Mutations in a minibinder against a DUF924 domain-containing protein

Target sequence: MSSPRDILNFWFAEGMQTFRAAWFKRDDAFDAEIRQHFGNLVVPAREGALDAWAETPEGALALLLLLDQFPRNLFRGSPEAFASDAHARQVARRAVLERRHDLAMGTVARSFFYLPFEHGEAMEDQNLSVALFEGLRDDAASRAPGGTIDYAWRHWLVIHRFGRFPHRNKVLGRTDTPDETLYLARPDAGF

Starting binder sequence: MDDIEEAYEEYLLSRLGIDPEEIDDVDDVDTDDIDLDNYEEQFDGDLAEAVSMLLIAYDPDSPEFRKGLKRLVKAYRKRKRRRR

All structures and binding effects described here come from computation, not from measurement.

1. I4H + Y11N is predicted to bind much more weakly than the starting design. Both positions lie in the binder's first helix, where I4 rests against target N127 and W156, and Y11 lies against target W153 and hydrogen-bonds to D150. The mutant has no reliably modelled placement, perhaps because both replacements offer less nonpolar surface to the tryptophans.

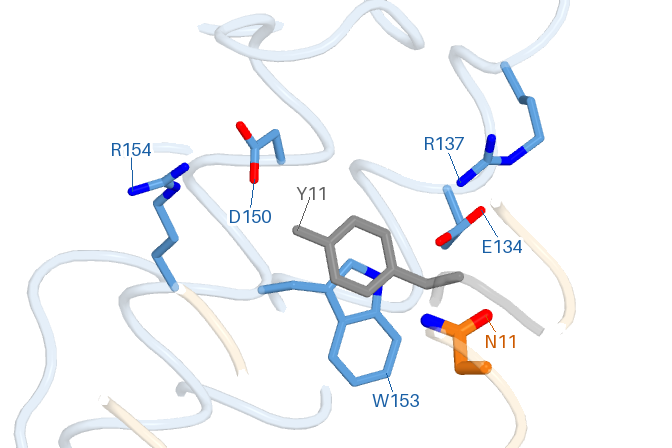
Y11N near target D150 and W153, with the old side chain gray, the new one orange and target residues blue. Here and below, any dashes link polar atoms that lie close in one sampled model; a bond that most other predictions lack is treated as absent in the text.

2. A7V + Y11V is far inferior by the score. Binder A7, also in the first helix, touches target W153. Valine could crowd that ring from position 7, while at 11 it cannot hydrogen-bond to D150. The binding mode becomes uncertain.

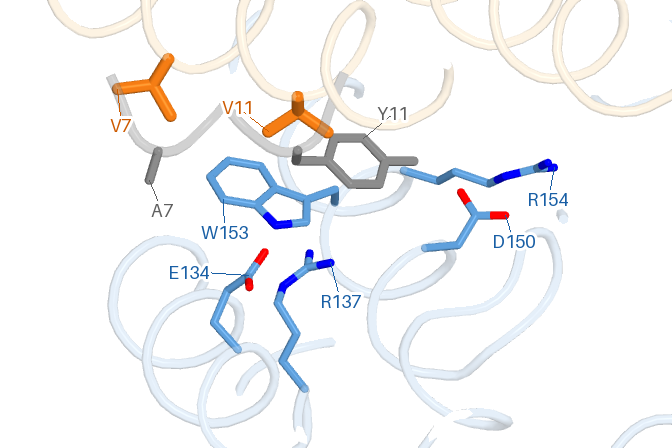
A7V + Y11V beside target D150, W153 and R154.

3. Y11F + R15V is expected to reduce affinity sharply. Binder R15, one turn beyond Y11, forms a salt bridge with target D150. The mutant keeps a ring at 11 but removes both polar partners of that aspartate, which may explain why no convincing complex emerges.

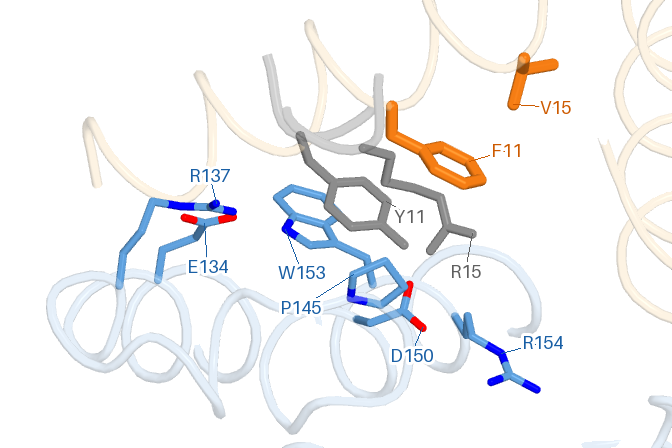
Y11F + R15V laid onto the earlier pose, near target P145, D150 and W153.

4. Y8E + R15E is predicted to be strongly deleterious. Binder Y8, in the first helix, sits against target W153, W156 and L157. The mutant's position is unresolved, but glutamate would bring charge to this hydrophobic patch and, at 15, could repel D150.

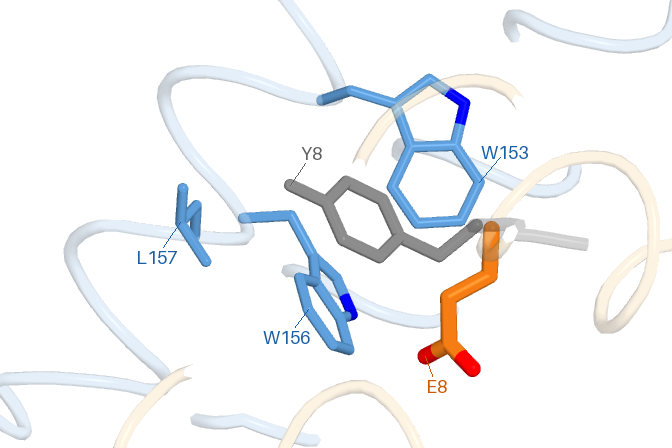
Y8E beside target W153, W156 and L157.

5. Y8E + Y11L is predicted to bind far more weakly, with no dependable docking. Binder R15 is intact, but both rings that meet target W153 are gone. Leucine, though hydrophobic, also lacks a hydroxyl to offer D150.

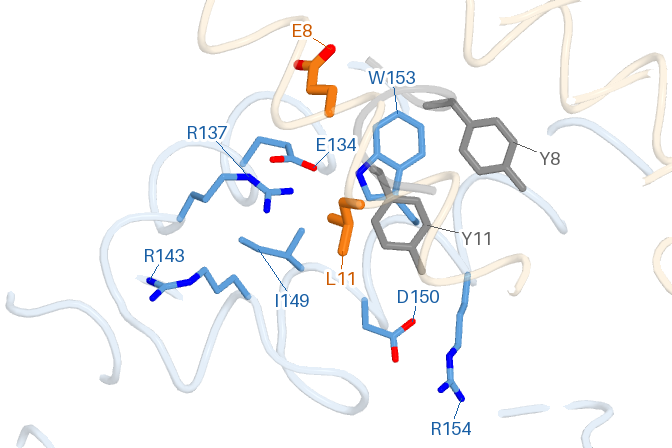
Y8E + Y11L near target I149, D150 and W153.

6. A large loss of affinity is expected for I4V + Y11D. Valine shortens the side chain that reaches target W156, and aspartate puts a negative charge where tyrosine hydrogen-bonded to D150. Either could account for the poorly defined complex.

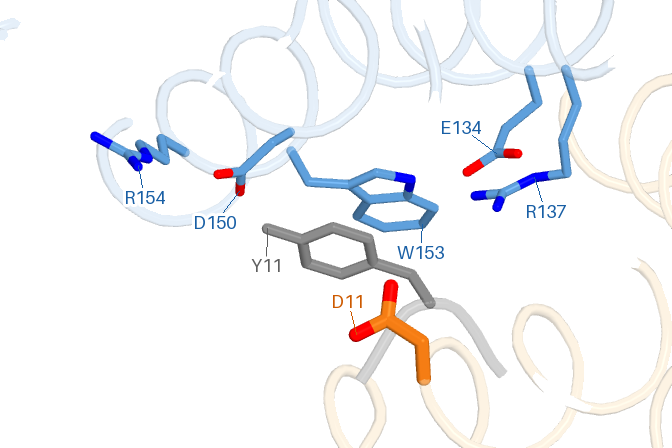
Y11D near target D150, W153 and R154.

7. Y11D + R15K is also far inferior by the score, and its placement is uncertain. Lysine preserves the positive charge that paired with target D150, but apparently this cannot offset an acid replacing the ring beside W153. The effect of lysine alone is unknown.

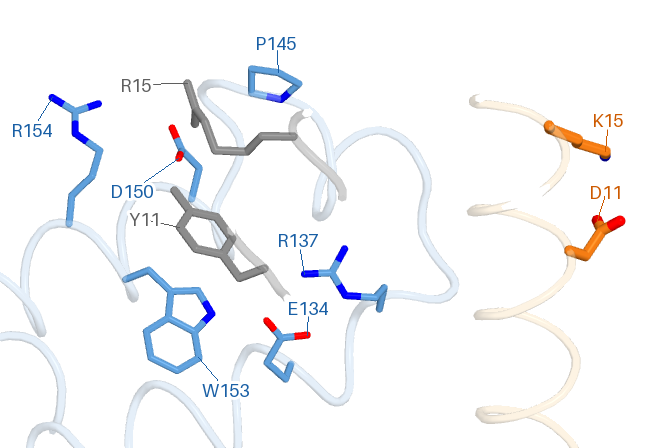
Y11D + R15K laid onto the earlier pose, near target D150, W153 and R154.

8. A7F + Y8M is predicted to be deleterious, though less severely than the preceding mutants. Phenylalanine may be too bulky where alanine met target W153, and methionine trades a flat ring for a flexible chain against W153, W156 and L157. Both are hydrophobic, yet no trustworthy pose results, suggesting that shape also matters.

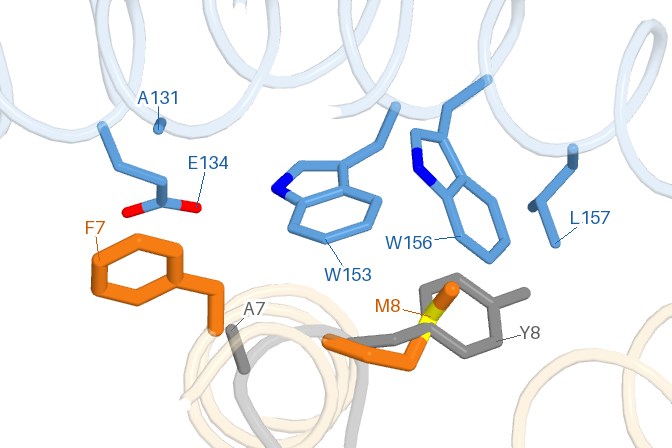
A7F + Y8M near target E134, W153, W156 and L157.

9. Y8L + Y11Q is expected to reduce affinity greatly. Leucine remains nonpolar and glutamine can still donate a hydrogen bond, but neither has a broad aromatic face for target W153. That loss may be why the binder finds no clear position.

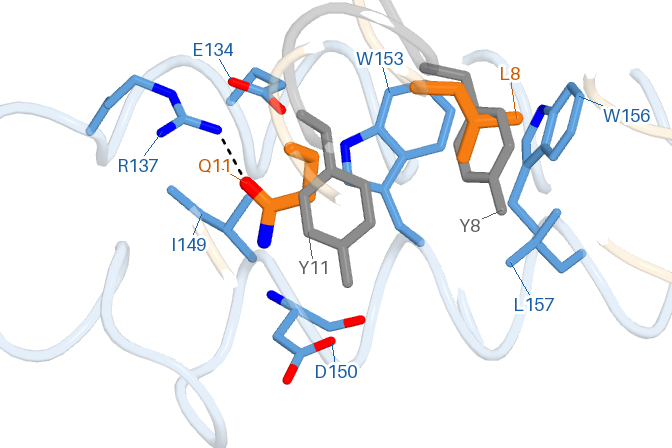
Y8L + Y11Q near target D150, W153, W156 and L157.

10. Much weaker binding is predicted for I4D + R15N. Aspartate replaces the nonpolar contact with target W156, and neutral asparagine cannot form the salt bridge to D150. Although both tyrosines remain, the complex is ill defined, so these two alone seem insufficient.

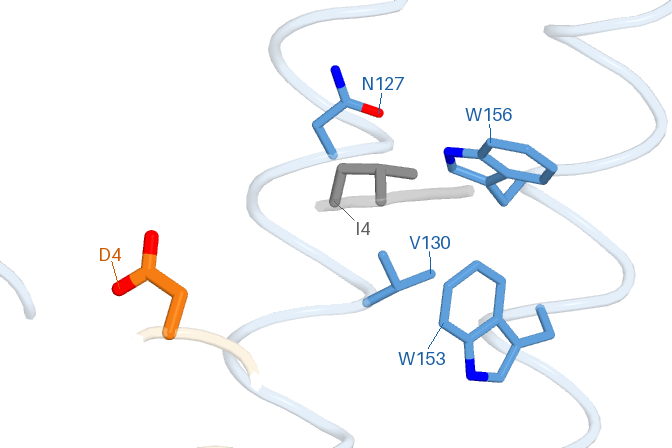
I4D laid onto the earlier pose, near target N127, W153 and W156.

11. Y11F + M53L is predicted to be strongly deleterious. Binder M53, in the second helix, only grazes target L157, while Y11F removes the hydroxyl that bonds to D150. The lack of a credible pose hints that this hydroxyl matters, but branched leucine could also disturb the fit. The starting design remains the best design so far.

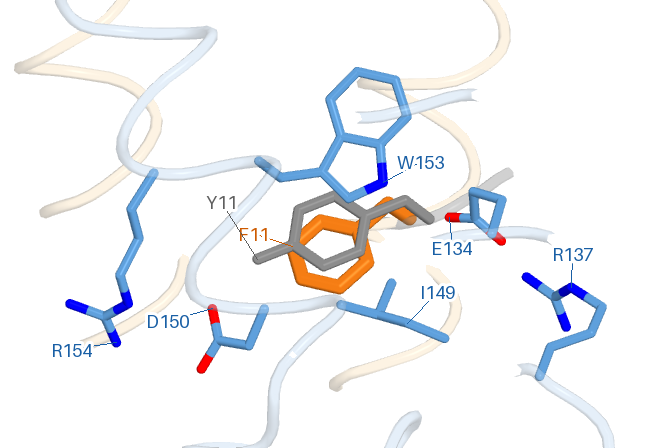
Y11F near target I149, D150 and W153.

12. Y8F + E49D is predicted to bind much more tightly and becomes the best design so far. F8 retains the contacts with target W153, W156 and L157, a patch that plausibly has no use for a hydroxyl. Position 49, in the second helix, has no lasting target contact before or after. Elsewhere, binder E5 now touches and hydrogen-bonds to target H160, and M53 meets R154. The hydrogen bond from binder S14 to R137 is lost, as is the packing of I56 against R161. This suggests a small shift in fit, for which neither mutation can be credited alone. Both are carried forward.

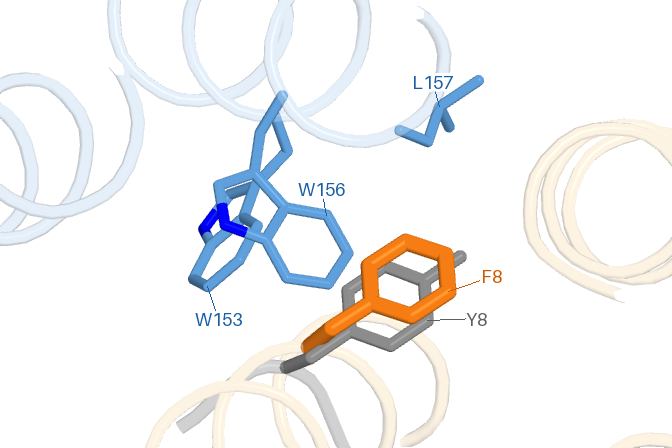
Y8F beside target W153, W156 and L157.

13. Y11K + Y58T is far inferior by the score to the new best design so far. Binder Y11 contacts target I149, D150 and W153, while Y58, in the loop after the second helix, lies against H160 and makes a backbone hydrogen bond with R161. Lysine could pair with D150, but both rings are lost, a possible reason the docking becomes unreliable.

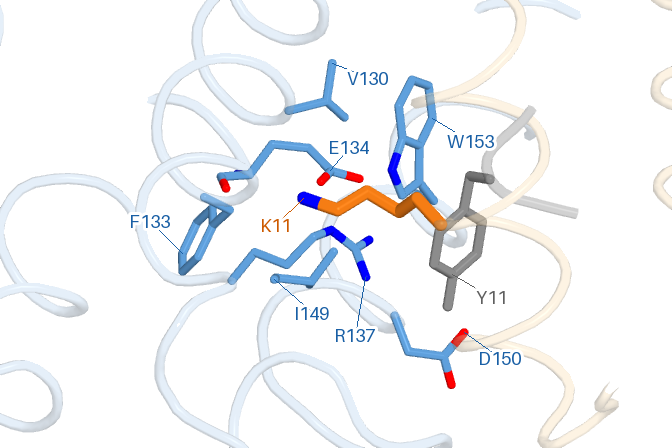
Y11K laid onto the earlier pose, near target I149, D150 and W153.

14. E5H + F8L is expected to reduce affinity substantially. In the first helix, E5 rests against target W156 and hydrogen-bonds to H160, whereas H5 merely brushes H160. L8 still meets W153 and W156 but no longer reaches L157. Binder L55 and I56 also lose their backbone hydrogen bonds with R161, suggesting that the disturbance spreads to the second helix. Binder R15 no longer sits close to the like-charged R154, but any relief appears to be outweighed.

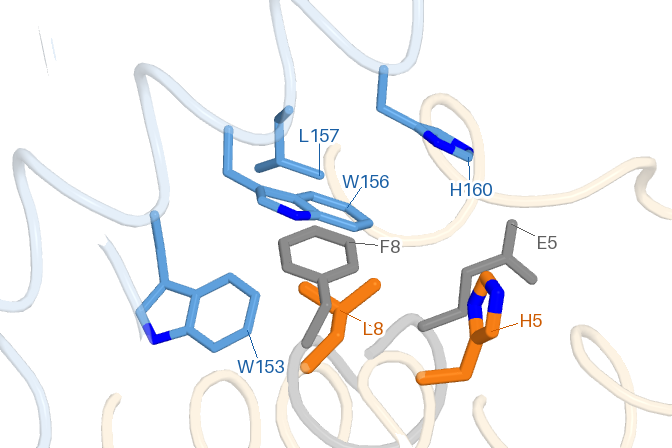
E5H + F8L beside target W153, W156, L157 and H160.

15. M53I + A57I is predicted to bind far more weakly. In the second helix, M53 lies against target R154 and L157, and A57 makes a backbone hydrogen bond with H160. No secure placement is found, possibly because two β-branched side chains hinder the helix's close approach.

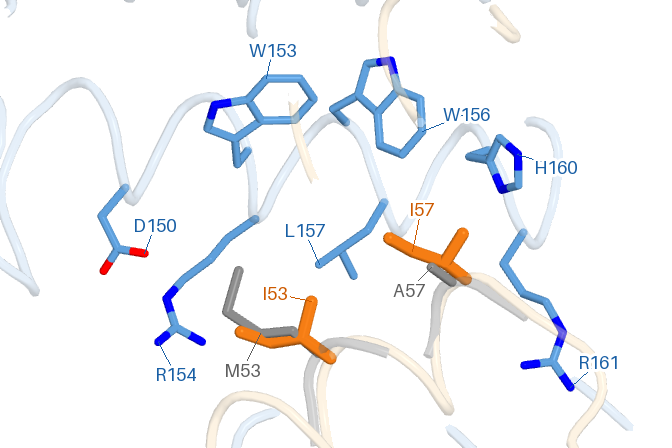
M53I + A57I laid onto the earlier pose, near target R154, L157, H160 and R161.

16. F8V + R15Q is predicted to be highly deleterious, leaving the binding mode in doubt. Valine is probably too small to span target W153, W156 and L157. Glutamine removes the charge that R15, beside target P145, holds near R154, but it also gives up the salt bridge to D150.

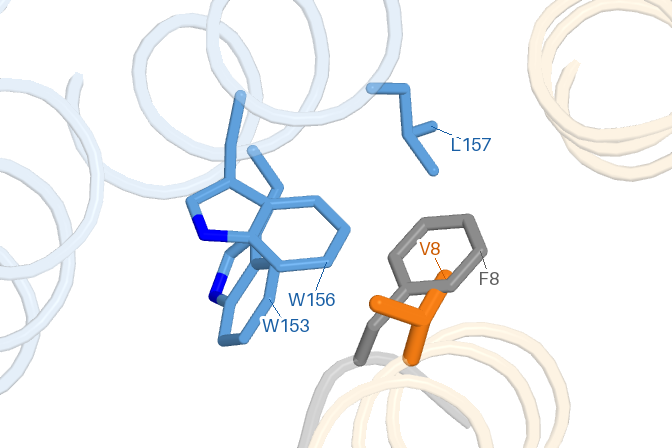
F8V beside target W153, W156 and L157.

17. S14D + L47M is expected to enhance affinity over the best design so far, and both mutations are kept. In the first helix, S14 makes only slight contact with target R137, whereas D14 forms a salt bridge with it. Position 47, in the second helix, has no persistent target contact as either residue. The new charge pair is the likelier cause, although it is not tested alone.

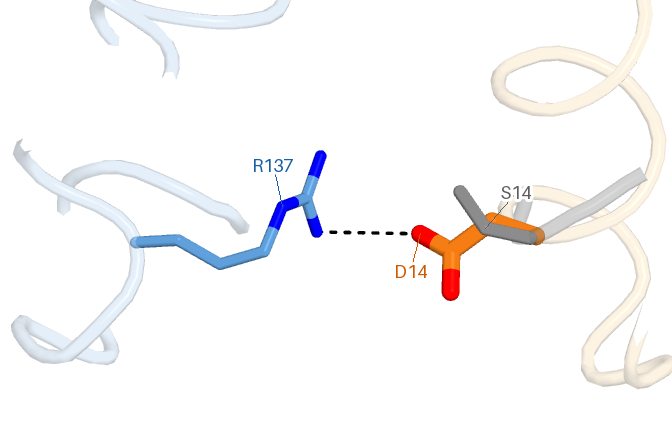
S14D beside target R137.

The best design overall carries Y8F + S14D + L47M + E49D. It is predicted to bind much more tightly than the starting design, with a confidently modelled interface.

Final binder sequence: MDDIEEAFEEYLLDRLGIDPEEIDDVDDVDTDDIDLDNYEEQFDGDMADAVSMLLIAYDPDSPEFRKGLKRLVKAYRKRKRRRR

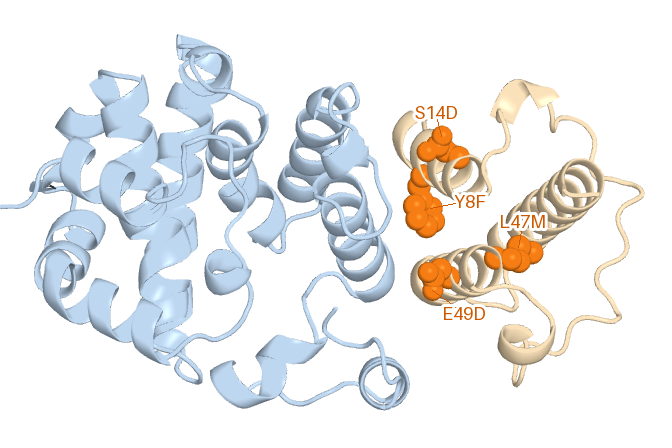
The whole final complex, with the target pale blue, the binder pale orange and side chains that differ from the start as orange spheres.

The predictions favor a binder whose first helix covers target W153, W156 and L157 with nonpolar side chains: isoleucine at 4, a small alanine at 7 and an aromatic ring at 8, which is phenylalanine in the best design. They favor tyrosine at 11, combining a ring for W153 with a hydrogen bond to D150. Around this core, binder E5 pairs with target H160, D14 with R137, and R15 with D150, despite the nearby R154.

The favored second helix keeps M53 against target R154 and L157, and a small A57. In the final model, binder I56 contacts target L157, V158, Y183 and R186, S52 hydrogen-bonds to R186 and D188, and residues 55 to 58 make backbone hydrogen bonds with H160 or R161. Positions 52, 55 and 56 are not tested by mutation.

The predictions disfavor replacing Y11, losing the ring at 8, putting acids at 4 or 8, removing R15, enlarging 7 or 57, and branching at 53. Every mutant changes two positions, so these preferences are inferred from pairs and are not established for single residues.